User: An isoleucine on a strand of human PTPN20, tyrosine-protein phosphatase non-receptor type 20, offers its backbone to the framework of a designed nanobody. How does the rest of the binder sit around it?

The target sequence is IMQEFMALELKNLPGEFNSGNQPSNREKNRYRDILPYDSTRVPLGKSKDYINASYIRIVNCGEEYFYIATQGPLLSTIDDFWQMVLENNSNVIAMITREIEGGIIKCYHYWPISLKKPLELKHFRVFLENYQILQYFIIRMFQVVEKSTGTSHSVKQLQFTKWPDHGTPASADSFIKYIRYARKSHLTGPMVVHCSAGIGRTGVFLCVDVVFCAIVKNCSFNIMDIVAQMREQRSGMVQTKEQYHFCYDIVLEV

The starting nanobody is QVQLVETGGGLVQPGGSLRLSCTASGFTFSSYRMNWVRQAPGKGLEWLSGISSSGGSTDYADSVKGRFTISRDNAKNTLYLQMNSLQPDDTAVYFCAKEGSWTLDSYPDYFDSWGQGTQVTVSS

Here is the predicted structure of the unmutated complex.
């Protein structure tokens, strides 16, 4: 396991970060050093405007699993985030962070606060239709309306609330149920997955989701190969050796 | 068929106590983790507490920890919630919920069965 992670860390991947490094886009990044590759970044609209987000396609046993891995939205990028979700026809957002952890803002509250008042954005209105606060995660159902056309789109957000400040979850069972519930909820478009930076916890989610899909289909899988595929499309996916080890730990729990 | 029937709700003054009961039938009660959830007027659903099939392990939401106590009597097929130090914000319909059976192959709803609920009103 450790040798595999070291091999992944040493691999020299070609790729450029020109769009994320442009001065006009610097304020759109939560972390200066965590950027999408130019070749796989998610474009916004016809102008192909910038958001810190990457398309991820993982192939295993002839099946393709399609995701958007992205940072937790900033106050200034909330509009861009919802535009991305709508333009890609995504119906699931998996959020693997609390808004504030250890006194530090990890992700802005990019959704409507209450059932009574929608979130008013430049081009969209987001309604919170209902929510359920469960033991390990919160389910939120949104209706997103594009102001210019009146077109609406349903989005389910699943926020995992029990990832510890340090390390990985002690209860693998809760995270397993969260991932499988997210997969069950998926209907259209790439699954949008984010934590704070969109590489650590997000990478674990993607890896384990693919592995569980393979297990259900009685297909083989290789965790190192899955992580390698992700890292080709967004730099640094599965950020630490502890997170990499956790991917194996979750599978062995099954 | 699974049936869950909550009783013990009512009107109580702030600082008061109530004990809710949930009688279960139509399944092997002792084999399943059970939960209490609530829904306040105009609000979403909120999980409050869960208890393992044997009763040996309990969990609580932060909003009720220290005030509420979950227990079960497997011989009587009954789930209990002792609620102390009740406040107006505790006003809600309280539901007994059976946690779904799941495997990697099948993914039930998080709770697969619910009671009709019992109303708890905390006001002076």
């Amino acid at each position: 396991i450790m040798q595999e992670f070291m091999a992944l860390e040493l691999k020299n991947l070609p790729g450029e970060f020109n769009s994320g490094n442009q001065p006009s886009n610097r304020e759109k990044n939560r972390y200066r050093d965590i950027l999408p590759y130019d070749s796989t970044r998610v474009p916004l609209g016809k102008s192909k405007d910038y958001i810190n987000a990457s398309y991820i396609r993982i192939v295993n046993c002839g099946e393709e699993y399609f995701y958007i891995a992205t940072q937790g939205p900033l106050l200034s990028t909330i509009d861009d985030f919802w535009q991305m979700v709508l333009e890609n026809n995504s119906n699931v957002i998996a959020m693997i962070t609390r808004e504030i952890e250890g006194g530090i803002i990890k992700c802005y509250h990019y959704w409507p606060i209450s059932l009574k008042k929608p979130l008013e954005l430049k081009h969209f209105r987001v309604f919170l239709e209902n929510y359920q606060i469960l033991q390990y995660f919160i389910i939120r159902m949104f209706q997103v309306v594009e102001k210019s056309t009146g077109t609406s789109h349903s989005v389910k957000q699943l926020q995992f609330t029990k990832w510890p400040d340090h390390g990985t979850p002690a209860s693998a069972d809760s995270f397993i149920k969260y991932i499988r519930y997210a997969r069950k909820s998926h209907l259209t478009g790439p699954m949008v997955v984010h934590c704070s930076a969109g590489i650590g916890r997000t990478g674990v989610f993607l890896c384990v989701d693919v592995v569980f899909c393979a297990i259900v289909k009685n297909c083989s899988f290789n965790i190192m190969d899955i992580v390698a595929q992700m890292r080709e499309q967004r730099s640094g996916m599965v950020q630490t050796k502890e997170q990499y080890h956790f991917c194996y730990d979750i599978v062995l729990e099954v | 068929q699974v049936q869950l029937v909550e009783t013990g709700g009512g009107l109580v003054q702030p600082g008061g106590s109530l004990r809710l009961s949930c009688t279960a039938s139509g399944f092997t009660f002792s084999s399943y983790r059970m939960n209490w959830v609530r829904q306040a007027p105009g609000k979403g659903l909120e999980w409050l507490s869960g208890i393992s099939s044997s009763g040996g392990s309990t969990d609580y939401a932060d909003s009720v920890k220290g005030r509420f106590t979950i227990s079960r009597d497997n011989a009587k097929n009954t789930l209990y919630l002792q609620m102390n130090s009740l406040q107006p914000d505790d006003t809600a319909v309280y539901f007994c919920a059976k946690e779904g059976s799941w495997t990697l192959d099948s993914y039930p709803d998080y709770f697969d069965s619910w009671g009709q609920g019992t109303q708890v009103t905390v006001s002076s």

Reply: All structures and binding effects here are computed predictions, not experimental measurements. Numbering runs sequentially along each chain, without an antibody scheme.

That isoleucine is target I133. Binder L45 and W47 form backbone hydrogen bonds with it, while binder R33 and D59 hydrogen-bond to target Q135. The binder's CDR3 loop reaches the target's helices, packing through W102, L104 and Y107 and forming salt bridges through E99 and D109. This design is the first baseline.

User: Does the binder variant with T7S, N35S, L45R and G50S outperform the baseline at binding?

Reply: No, they are predicted to perform alike. Arginine at framework position 45 keeps the backbone bonds to target Y131 and I133 but loses leucine's packing against target Q132. Binder S50 only grazes target Q135, and positions 7 and 35 make no steady contact. Elsewhere, binder E46 gains packing on target I133, and binder Y110 trades target F137 for contacts with Q135 and Y136. The baseline stays.

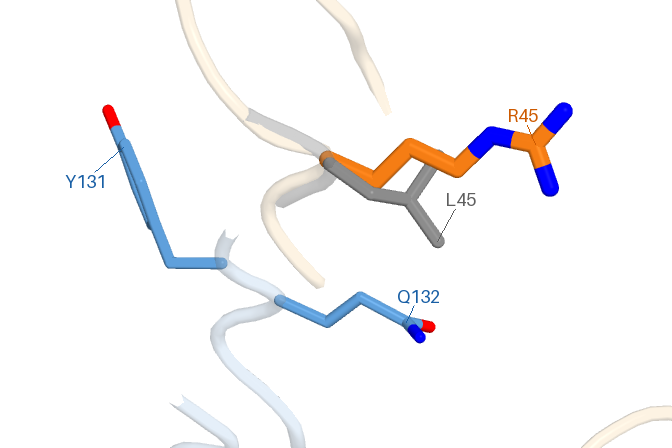
Binder mutation L45R is shown with target Y131 and Q132, with the old side chain gray, the new one orange and target residues blue. In every panel, a dashed line is a polar contact in that particular model; some don't hold up in repeat predictions, and the text doesn't count them.

User: Could A61E give the binder a tighter hold on the target?

Reply: No, a looser hold is predicted. Neither alanine nor glutamate at this framework position touches the target consistently, so the contacts do not explain the loss. A61 stays.

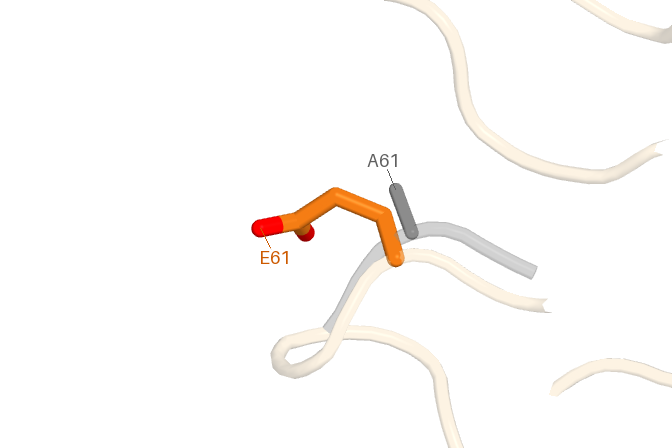
Binder mutation A61E is shown, with no target residue close enough to draw.

User: Would you keep or drop a variant with K43E, L45R, L48V, S71A and F95Y?

Reply: Keep it; predicted binding improves. All five mutations lie in the framework. Binder K43 only brushes target L115 and Y131, whereas E43 hydrogen-bonds to Y131, and a carboxylate is a good acceptor for such a bond. Binder R45 again preserves the backbone pairing while losing target Q132, and binder E46 again settles against target I133. Positions 48, 71 and 95 have no steady contact before or after.

The new hydrogen bond may contribute, but no variant isolates it. All five mutations enter the baseline.

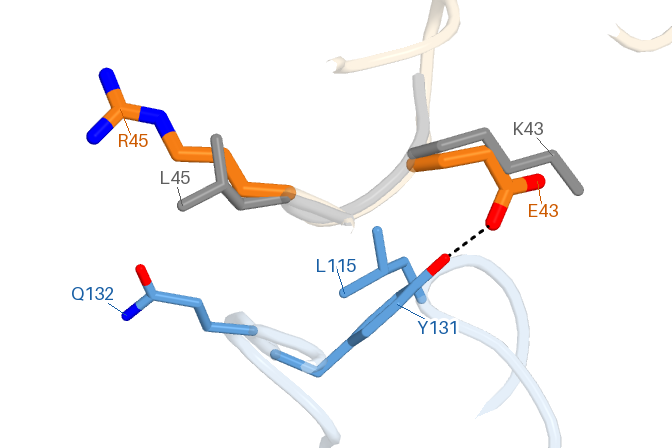
Binder mutations L45R and K43E are shown with target L115, Y131 and Q132.

User: Suppose Y107A is introduced into the binder. What happens to its binding?

Reply: The prediction is for little change at all. In the current baseline, this CDR3 tyrosine rests against target Y181. Alanine gives that up but packs against target R180 and makes a backbone hydrogen bond to target K184, while binder L104 picks up target V216. These gains may offset the missing ring. The baseline keeps Y107.

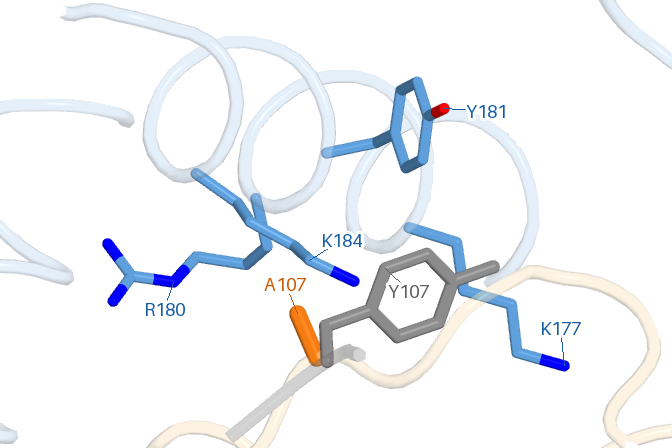
Binder mutation Y107A is shown with target K177, R180, Y181 and K184.

User: Does the Y107L variant outperform the baseline?

Reply: Yes, it is predicted to outperform it slightly. Leucine retains the tyrosine's contact with target Y181, adds packing against target R180 and K184, and forms the backbone bond to K184.

Arginine and lysine have long hydrocarbon stems that can suit an aliphatic neighbour. Leucine plausibly fits among them more easily than tyrosine while reaching farther than alanine. Y107L joins the baseline.

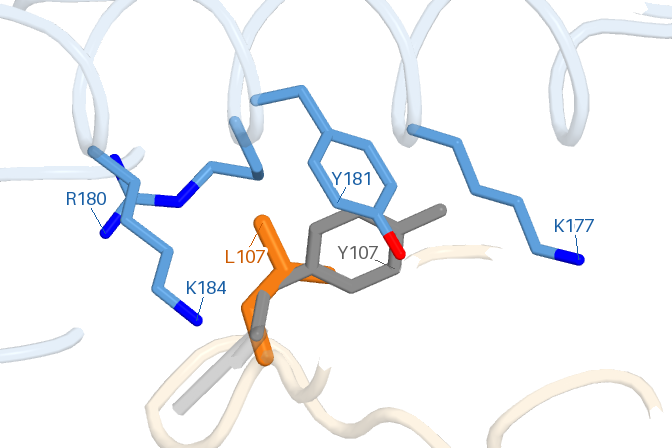
Binder mutation Y107L is shown with target K177, R180, Y181 and K184.

User: Could A75V tighten the binder's hold?

Reply: No, the modelled hold stays similar. This framework position has no lasting target contact with either side chain. Binder L104 loses its packing against target V254, without an evident cost. The mutation is not carried forward.

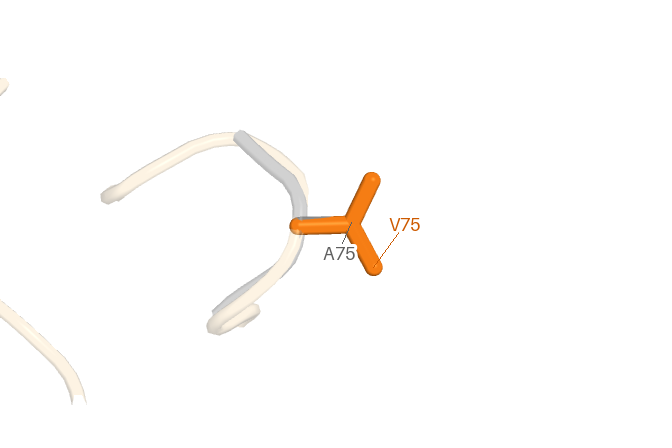
Binder mutation A75V is shown, with no target residue near enough to include.

User: Would you keep the Y110G variant or drop it?

Reply: Drop it; predicted binding suffers. In CDR3, Y110 lies against target L134, F137 and Y181 and makes a backbone hydrogen bond to Y181. Glycine keeps none of these contacts, and the binder shifts on the target. Binder R33 loses its hydrogen bond to target Q135, binder D59 stops packing there, and binder R45 loses its backbone pairing with target Y131.

New contacts appear, including a salt bridge from binder D59 to target K162, but they do not compensate. The ring probably anchors the loop between the target's strand and helix, and glycine's flexibility may add to the damage. Y110 stays.

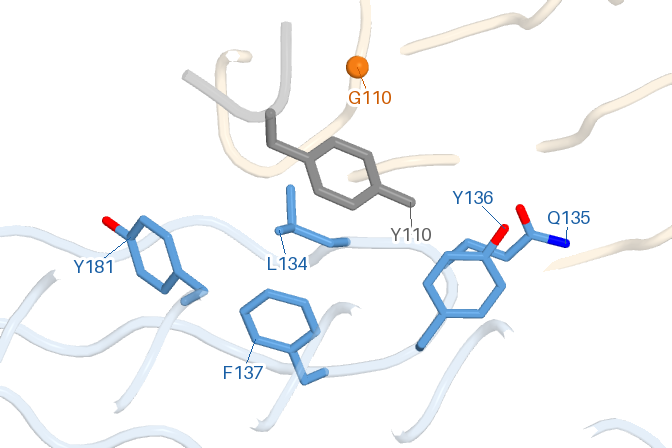
Binder mutation Y110G is shown with target L134, Q135, Y136, F137 and Y181.

User: Suppose T7S and A75V are introduced together. What happens to binding?

Reply: Hardly any change is expected. Neither framework position engages the target before or after. Binder R45 gains packing against target Q132, but that brings no clear advantage, and the baseline stands.

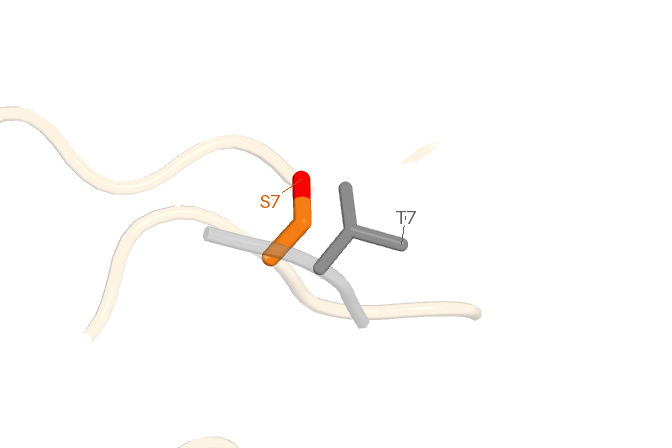
Binder mutation T7S is shown, with no target residue within drawing range.

User: Does the variant with V5Q and N35S outperform the baseline?

Reply: Yes, by a slight predicted margin. Neither framework position 5 nor CDR1 position 35 makes steady contact in either form, and binder D59 loses its packing against target Q135. The contacts therefore do not explain the gain, and neither mutation can take the credit alone. Both enter the baseline.

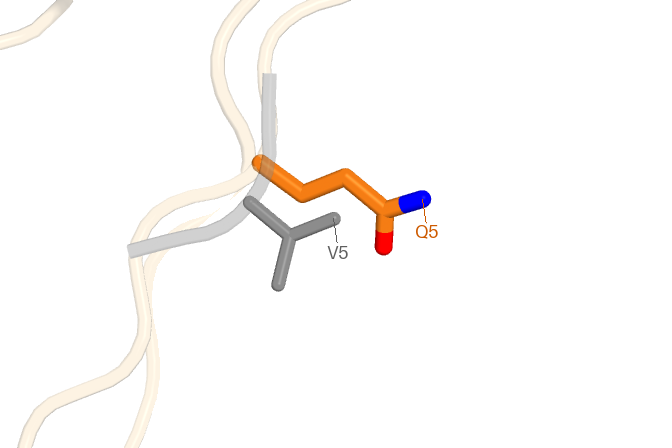
Binder mutation V5Q is shown, with no target residue close enough to draw.

User: Could T7S, N84D and D105Y together give a tighter hold?

Reply: No, the computed hold stays similar. At CDR3 position 105, tyrosine leans on target V216 just as aspartate does, so the larger side chain finds no new partner. Framework positions 7 and 84 remain out of steady contact. Binder R45 gains a hydrogen bond and packing with target Q132, while binder L104 loses its backbone bond to target R180. None of the three is kept.

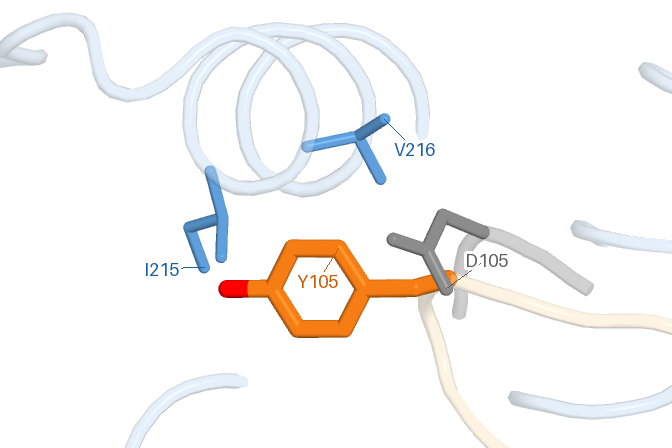
Binder mutation D105Y is shown with target I215 and V216.

User: Would you keep the S106D variant or drop it?

Reply: Either way; predicted binding barely shifts. Although position 106 lies between CDR3 residues that touch the target, neither serine nor aspartate makes a lasting contact, so the added charge finds no steady partner. The baseline retains serine.

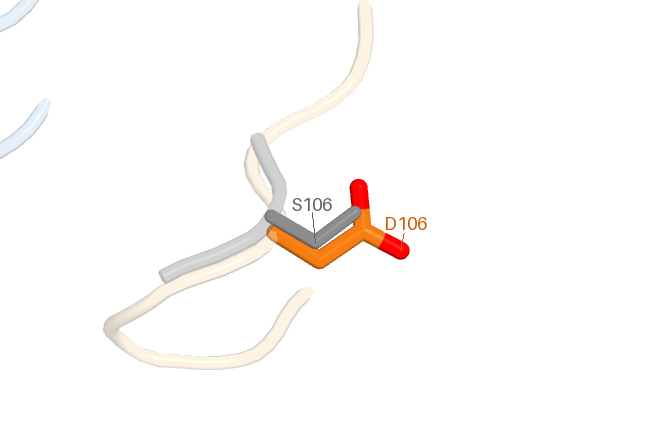
Binder mutation S106D is shown, with no target residue near enough to include.

User: Suppose S106D comes with D109E. What happens then?

Reply: Probably little change, according to the predictions. Binder D106 still has no partner. Binder D109, which forms a salt bridge with target K184 in the starting design, only skims target Y181 and K184 in this baseline, and the longer glutamate does the same. Neither mutation is adopted.

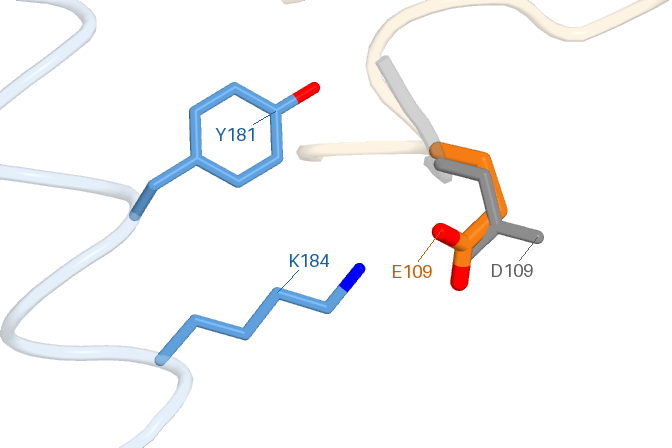
Binder mutation D109E is shown with target Y181 and K184.

User: Does pairing D105Y with D109E outperform the baseline?

Reply: No, the two designs are expected to perform alike. Binder Y105 keeps the contact with target V216, binder E109 merely grazes target Y181, and binder L104 loses its packing against target I215. Extra size at these two CDR3 positions seems to offer little, and the baseline is unchanged.

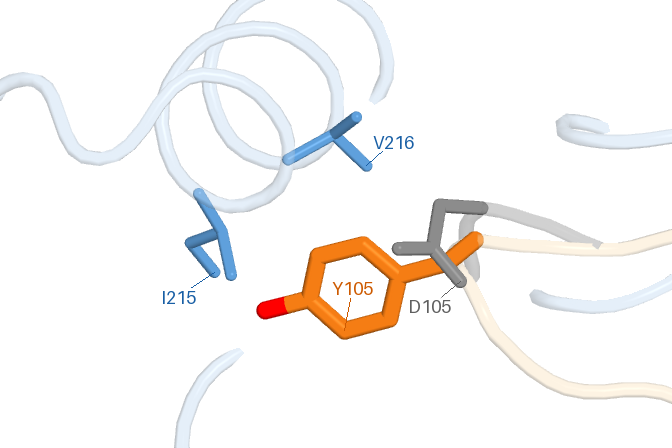
Binder mutation D105Y is shown beside target I215 and V216.

User: Could W102D give the binder a tighter hold?

Reply: No, the predicted hold is looser. This CDR3 tryptophan packs against target I176 and K177. Aspartate loses that packing and puts a negative charge near target D173. The salt bridge from binder E99 to target K177 also disappears, as do the hydrogen bonds from binder R33 to target Q135 and from binder L104 to target R180. Binder R33 ends up near the like charge of target K177.

Binder L104 gains packing against target K177 and Y181, but lost hydrophobic surface and charge repulsion probably outweigh it. W102 stays.

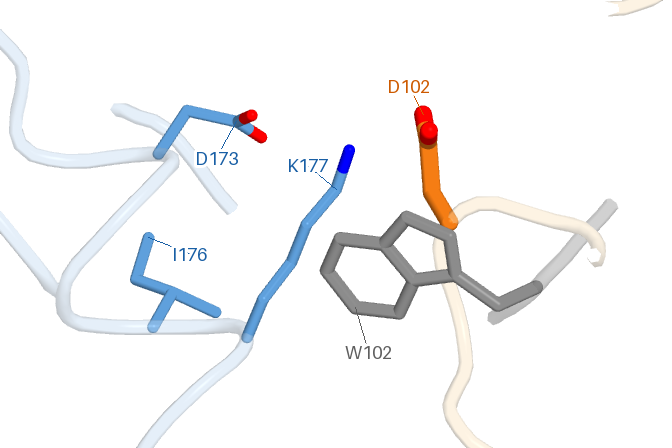
Binder mutation W102D is shown with target D173, I176 and K177.

User: Which design is best overall?

Reply: It is the baseline carrying V5Q, N35S, K43E, L45R, L48V, S71A, F95Y and Y107L. Its predicted binding is far better than that of the starting design, and its interface is modelled with confidence.

Its sequence is QVQLQETGGGLVQPGGSLRLSCTASGFTFSSYRMSWVRQAPGEGREWVSGISSSGGSTDYADSVKGRFTIARDNAKNTLYLQMNSLQPDDTAVYYCAKEGSWTLDSLPDYFDSWGQGTQVTVSS

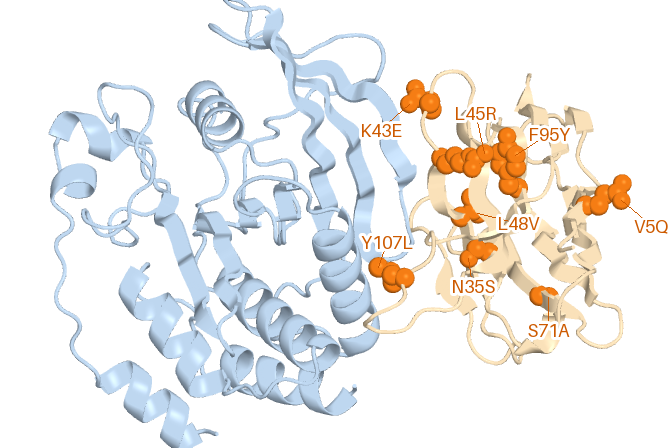
The whole final complex is shown with the target pale blue, the binder pale orange and the side chains that differ from the start as orange spheres.

User: What does this target want from a binder?

Reply: The predictions favor a binder that engages both the strand and the helices. Along the strand, binder positions 44, 45 and 47 supply backbone hydrogen bonds to target Y131 and I133, with either leucine or arginine serving at 45. Glutamate at binder position 43 adds a hydrogen bond, though its benefit is seen only within a group of mutations. Polar binder residues R33 and D59 meet target Q135, and acidic binder E99 pairs with target K177.

In CDR3, the predictions favor large aromatic side chains at 102 and 110 and, slightly, leucine at 107. Binder L104, which no variant changes, covers target R180, F212, I215 and V254. The substitutions tried at binder positions 105, 106 and 109 make little difference. The predictions argue against removing the ring at 110, placing aspartate at 102 beside target D173 and, for reasons the contacts do not reveal, putting glutamate at binder position 61.